Client: The target is a phage nucleotide-binding protein from Leuconostoc: MKKREKGVKTPFRVLIYGKQGDGKTSVTRFAPGPVALLTLDNTDKVLDNVDKDGIVERFYIEDYSKILAEINEFIEYVANSEFKTVVFDNLSALEKVWFVNAADEGKNHGINSMQDYGKYSNQLIKMLTYIDSRLKDKNVIYTAWQRNGEIWLESGQKITPFQPDLRDSVNNYFMGTVHAVTHIKYDQEKKERYWTLTNSANEYAKNQIDGRKRADFDKLFDWEA

The starting minibinder is: SIKLKLNKKEKKELLKLSKEFEKNGDQNIPEFVKEAAKIIKKLTKNKKIKKLSVDEVEDLIAEIAIENDIETIEEFIEFLEKELKK

Predicted structure:
Amino acid sequence: MKKREKGVKTPFRVLIYGKQGDGKTSVTRFAPGPVALLTLDNTDKVLDNVDKDGIVERFYIEDYSKILAEINEFIEYVANSEFKTVVFDNLSALEKVWFVNAADEGKNHGINSMQDYGKYSNQLIKMLTYIDSRLKDKNVIYTAWQRNGEIWLESGQKITPFQPDLRDSVNNYFMGTVHAVTHIKYDQEKKERYWTLTNSANEYAKNQIDGRKRADFDKLFDWEA
Amino acid sequence: SIKLKLNKKEKKELLKLSKEFEKNGDQNIPEFVKEAAKIIKKLTKNKKIKKLSVDEVEDLIAEIAIENDIETIEEFIEFLEKELKK
């Protein structure tokens, strides 16, 4: 263990979620650079148009059957680099690939075993813990798709807030460990995208970095002192 | 910190579900585990487990499966039958 130095700000940890095509990948160009992005779903093509100067360096998975090993390879590479911000784009895709790989390796002819659900949670939390320790001097951004949750209130009423499209054990880990969970939204009146940073009955969100409740699309990472 | 311990009613209902899947030749493990988790949430008297989502209860069922080397519905039936004879 080590004592934290007084007056030194720690790098941020942020989980970004929203619909496909809402800007989760493209917003990473506004993060403190140099930025390294590992695409887990091959949706980084949007950066061809909005990051023509190549501010975001892009990395991809060659063999999805070895996705965790390649993620570890990427972690080691960027840990020894000058990158200031590291992006894992998209954990919802990782979850799907992991279960497909487990089913293919199992005894049930492409069907997951009962054990896979526990194995996934253990391996993912181990990976996230490794990222936190190995990249402790770098900003980290995770992205995910969105889904509707189901929460049963004391009244018996059900609400369906937006939340990251991840298994709930993983969502609970993130809500307890990252500094911000941010949801991209579209303002129909202004015809602009924006970020929600405040948890509500309508959506999961969290901001332990500053006092903002909303942010303009390109100002997400402009954290206030 | 949360460990799933099945009560007798839960074991009986899960055995019923398991046999229904086996009888129909249904090897849809994701659907089976989801339905099993719903049964546990409905029947459990453990307030901590009651508050968990279906996904989180699925993970707890998977922990039972790991601890007892259960991979298939047939193996889960065998496990439940042994537990109910105790």

Consultant: Every structure and effect here is a prediction, with no binding measurements behind it.

Client: What does V33A+S53G do to the binder?

Consultant: It is predicted to be deleterious. V33, in helix 2, grazes target M114 and Y117, while the loop residue S53 hydrogen-bonds to target D168. The candidate has no reliable placement, so the cause is uncertain, though glycine gives up that hydroxyl and may loosen the loop. The starting design remains the incumbent.

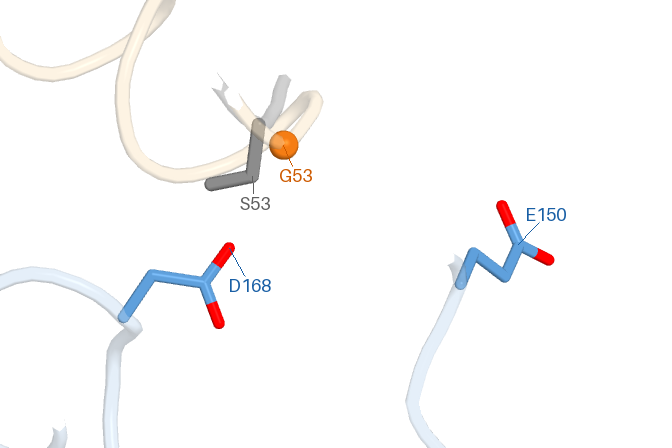
S53G near target E150 and D168, with the old side chain gray, the new one orange and target residues blue. In every panel, a dashed line is a polar contact in that particular model; the text goes by what most predictions agree on, which may be fewer bonds.

Client: And F32Y+D59E?

Consultant: That pair is predicted to be strongly beneficial, and it becomes the incumbent. In helix 2, Y32 rests against target M114 as phenylalanine did. In helix 4, E59 keeps aspartate's hydrogen bonds to target S121 and S169 and its salt bridge to R167, and now also packs against S121. Binder E56 gains contact with target S169, while binder D55 loses its salt bridge to target R147. Glutamate's longer reach may suit this polar site, but either edit could be responsible.

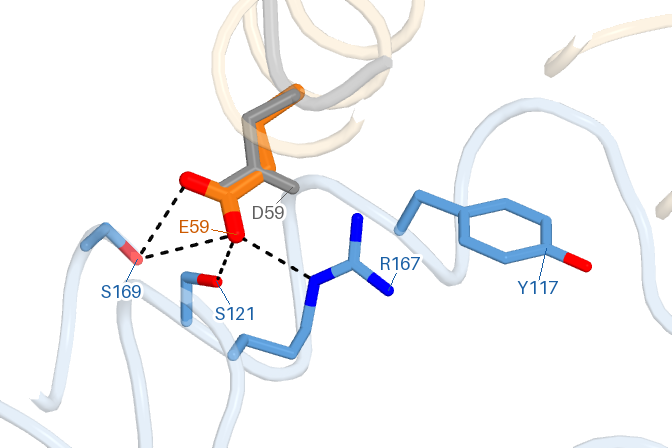
D59E with target Y117, S121, R167 and S169.

Client: What about D55K+E59L, both in helix 4?

Consultant: The combination is predicted to be strongly deleterious, with no dependable binding mode. D55 lies against target R167 and D168, hydrogen-bonding through backbone atoms. Lysine might seem a better neighbor for D168, but it also brings positive charge near R167, and leucine cannot make E59's polar bonds. We keep both acids.

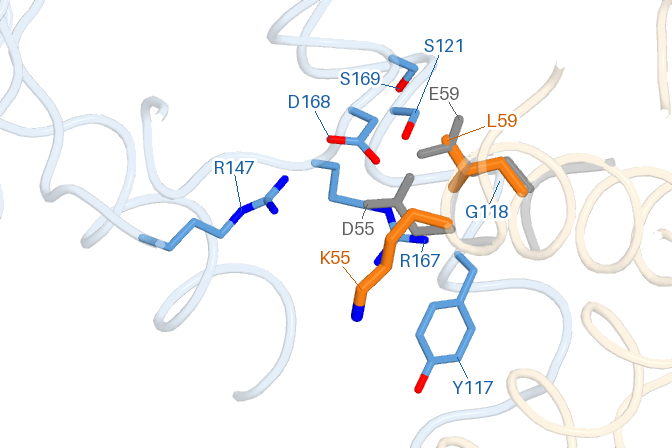
E59L and D55K, laid onto the earlier design's pose, with target residues including S121, R167, D168 and S169.

Client: How does I70A+E71M fare in the loop after helix 4?

Consultant: It is predicted to be deleterious and is dropped. The backbone hydrogen bonds from position 70 to target Q115 and from 71 to target M114 survive. Methionine still touches target S113 but trades K107 for Q115, and binder A65 loses Q115. Removing an acid near a lysine may cost something, as may shrinking I70.

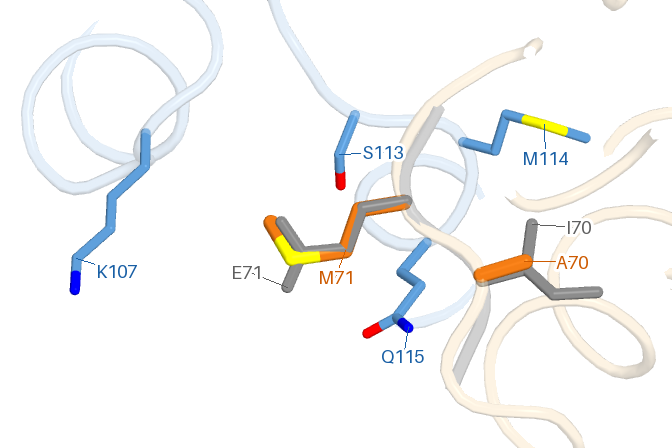
E71M and I70A with target K107, S113, M114 and Q115.

Client: What happens with E56Q+A62I in helix 4?

Consultant: These edits are predicted to be strongly deleterious, and no convincing complex forms, so the incumbent stays. E56 touches target D168 and S169 and hydrogen-bonds to N172. A62 sits against Q115 and Y117 on a target helix. Glutamine can still hydrogen-bond, so crowding by the branched isoleucine is a plausible, unproven cause.

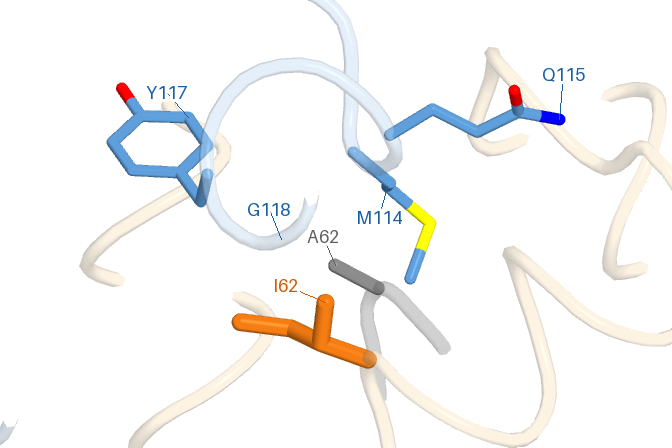
A62I with target M114, Q115, Y117 and G118.

Client: And E59D+I66A, in the same helix?

Consultant: That candidate is predicted to be strongly deleterious and is set aside. Aspartate retains target R167 and S169 but loses S121. Alanine at 66 keeps target Q115 but no longer reaches G118, whose lack of a side chain leaves room for binder bulk. Binder D55 regains target R147, while binder E75 loses its salt bridge to target K107. Both shortened side chains probably fit less well.

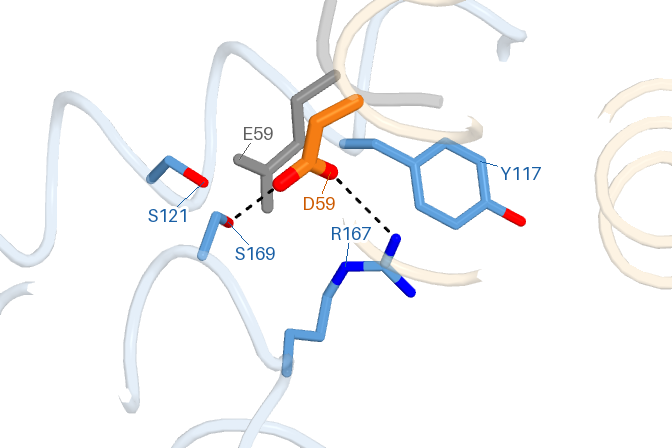
E59D with target Y117, S121, R167 and S169.

Client: What comes of S53N+E59S?

Consultant: The pair is predicted to be strongly deleterious, leaving the binder's position unresolved. Serine at 59 has neither the charge to pair with target R167 nor glutamate's reach toward S121 and S169. Asparagine may also disturb the hydrogen bond from 53 to target D168. Neither edit is kept.

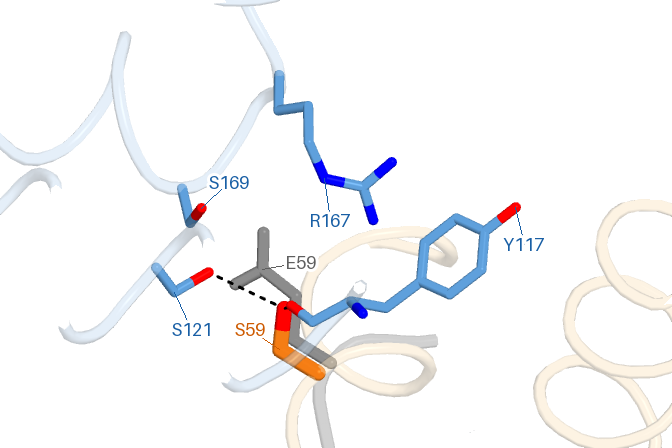
E59S with target Y117, S121, R167 and S169.

Client: How about the loop edits Q27V+I70N?

Consultant: They are predicted to be strongly deleterious and are discarded. Q27 leans on target I111, and I70 bonds through its backbone to target Q115. With no trustworthy model, contacts cannot explain the result. Asparagine could make the same backbone bond, so isoleucine's hydrophobic side chain may help hold the loop in shape.

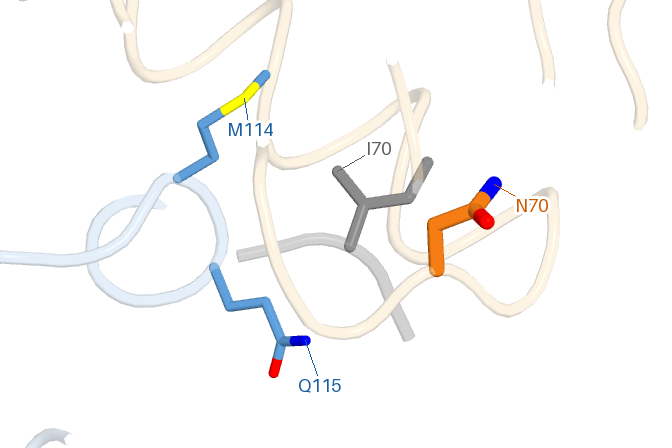
I70N, laid onto the earlier design's pose, with target M114 and Q115.

Client: What does I29V+A65L give?

Consultant: It is predicted to be strongly deleterious, so the incumbent holds. In helix 2, valine keeps target M114 but exchanges N112 for I111. In helix 4, leucine keeps M114 but loses Q115. Binder V33 and I73 gain contact with M114, yet binder A62, I66 and E71 lose target Y117, G118 and S113, respectively. Leucine may be wedging the surfaces apart.

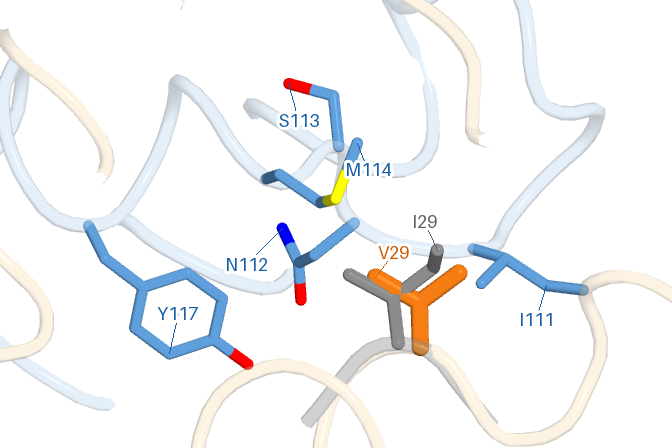
I29V with target I111, N112, S113, M114 and Y117.

Client: And E56I+A62K?

Consultant: This too is predicted to be strongly deleterious, and it is not adopted. No credible arrangement emerges. Isoleucine cannot make E56's hydrogen bond to target N172, and lysine puts length and charge where alanine fits against target Q115 and Y117. Both enlargements of 62 suggest limited room, although each comes with an edit at 56.

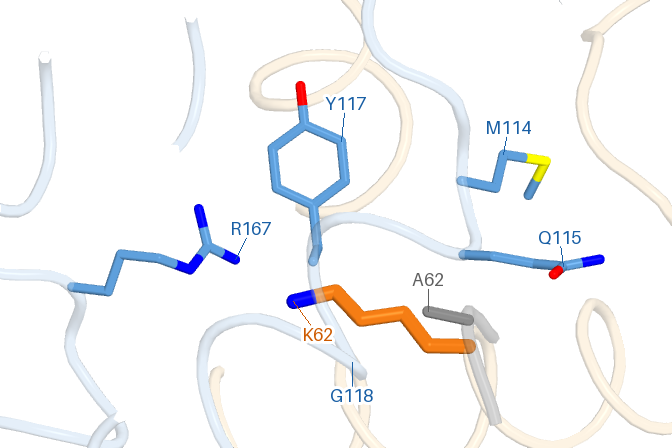
A62K with target M114, Q115, Y117, G118 and R167.

Client: What about A65R alone?

Consultant: By itself it is predicted to be strongly deleterious, and the binder finds no clear seat. Alanine's methyl lies against target M114 and Q115, where a long, charged arginine probably cannot fit. Like the leucine candidate, this points to a small side chain. A65 stays.

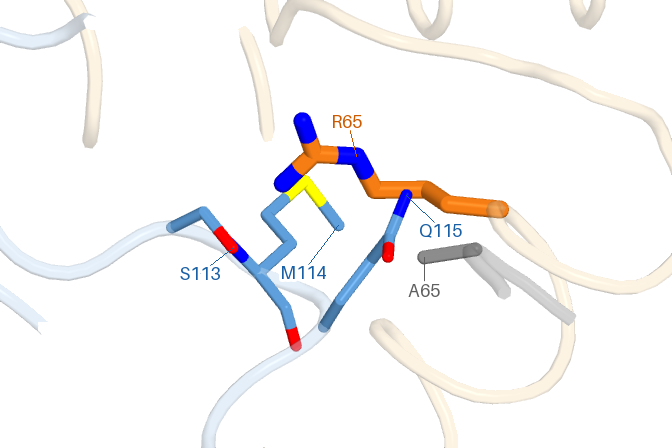
A65R, laid onto the earlier design's pose, with target S113, M114 and Q115.

Client: And P30K, in helix 2?

Consultant: That edit is predicted to be beneficial and joins the incumbent. Lysine only brushes target Y117, as proline did, while binder A65 loses target Q115 and binder E75 loses target K107. The contacts do not explain the gain. Replacing proline frees a backbone NH and may let the helix settle differently.

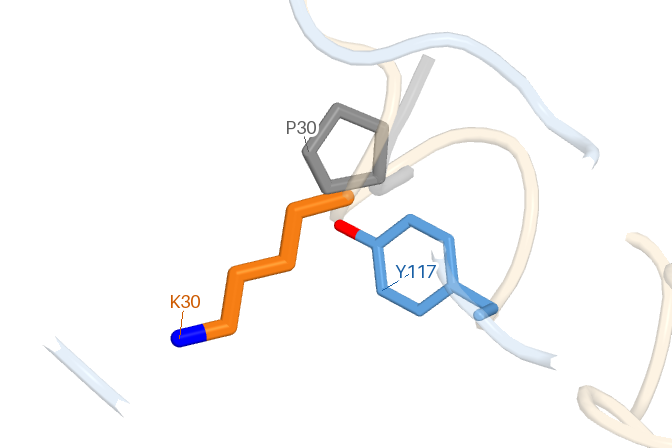
P30K beside target Y117.

Client: What is the effect of D55E+F76I?

Consultant: It is predicted to be deleterious, and we keep D55 and F76. Glutamate preserves the contacts with target R167 and D168 and adds a salt bridge to R147, but remains near D168's negative charge. In helix 5, isoleucine still touches target M114. Binder V33 shifts from target Y117 to M114, I66 gains target K119, and Q27 loses target I111. Losing the aromatic ring beside methionine may outweigh the added salt bridge.

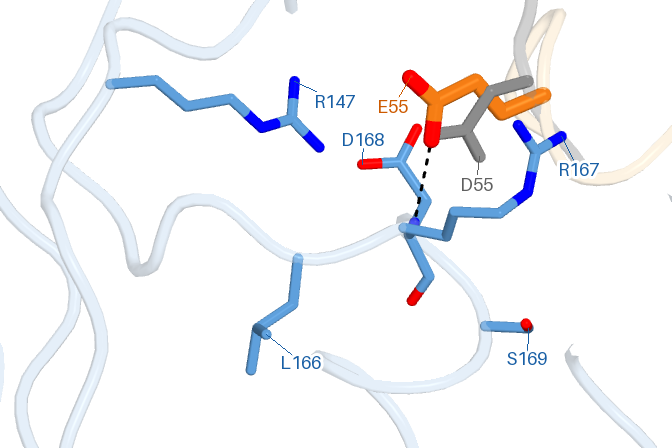
D55E with target R147, L166, R167, D168 and S169.

Client: How does Q27I+I29T do?

Consultant: Together they are predicted to be beneficial, giving a new incumbent. I27 offers target I111 a hydrophobic partner. T29 gives up I111, keeps its packing with target N112 and M114, and adds a hydrogen bond to the N112 backbone. Binder K30 gains a backbone hydrogen bond with target Y117, while binder V33 and A65 pick up M114 and Q115, respectively. Both edits suit the target loop chemically, and their shares cannot be separated.

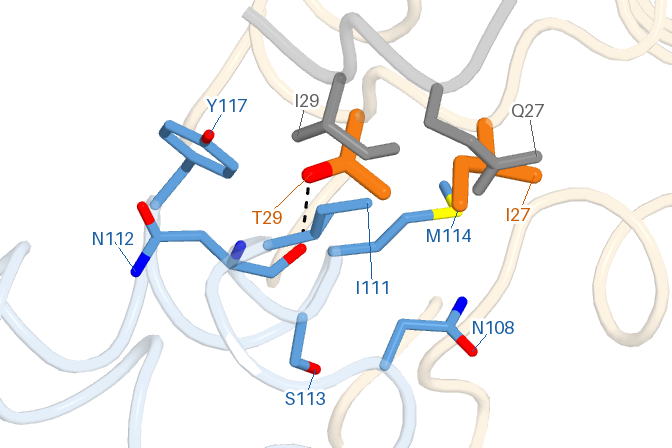
I29T and Q27I with target residues including I111, N112, M114 and Y117.

Client: And T29S+E58L?

Consultant: The pair is predicted to be deleterious and is left out. Serine merely skims target I111 and N112, losing the hydrogen bond and M114, so threonine's methyl may help position its hydroxyl. In helix 4, leucine swaps E58's salt bridge to target R167 for packing on Y117. Binder D55 takes up a salt bridge to R167 but loses its backbone bond there, and K30's bond to Y117 disappears.

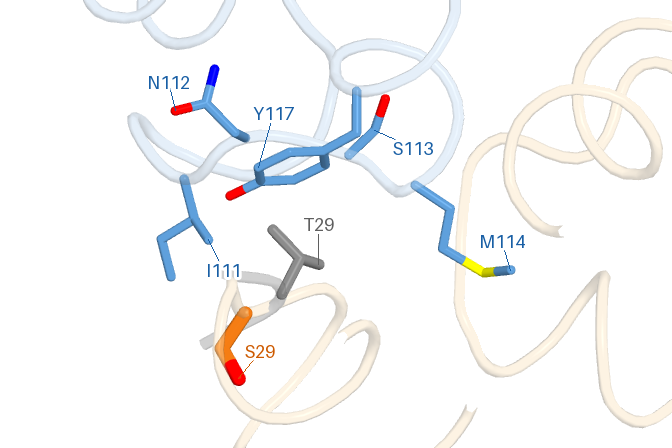
T29S with target I111, N112, S113, M114 and Y117.

Client: Which design is best overall?

Consultant: The one carrying Q27I+I29T+P30K+F32Y+D59E, predicted to be far better than the start, with a confidently modelled interface: SIKLKLNKKEKKELLKLSKEFEKNGDINTKEYVKEAAKIIKKLTKNKKIKKLSVDEVEELIAEIAIENDIETIEEFIEFLEKELKK

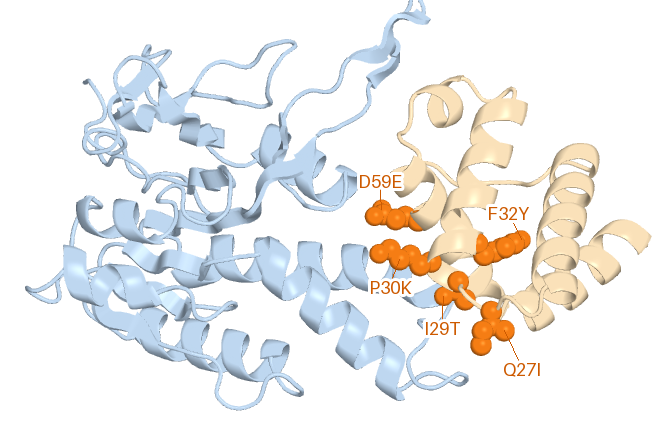
The whole final complex, with the target pale blue, the binder pale orange and side chains that differ from the start as orange spheres.

Client: So what does this target want from a binder?

Consultant: The predictions favor covering two patches, though paired edits leave most individual preferences tentative. Around target I111 to G118, they favor hydrophobic I27, T29 bonding to the N112 backbone, and lysine over proline at 30. Binder Y32, V33 and F76 gather around target M114. Small alanines at 62 and 65 let helix 4 approach closely, I66 covers target G118, and I70 and E71 supply backbone hydrogen bonds.

At the polar patch, they favor binder E59 reaching target S121, S169 and R167. Binder E58 also pairs with R167, S53 and D55 meet target D168, and E56 bonds to target N172.

They disfavor bulk at 65 and probably 62, shortening or neutralizing E59, and trimming I66 or replacing I70. A salt bridge to target R147 appears dispensable, since the best design lacks it.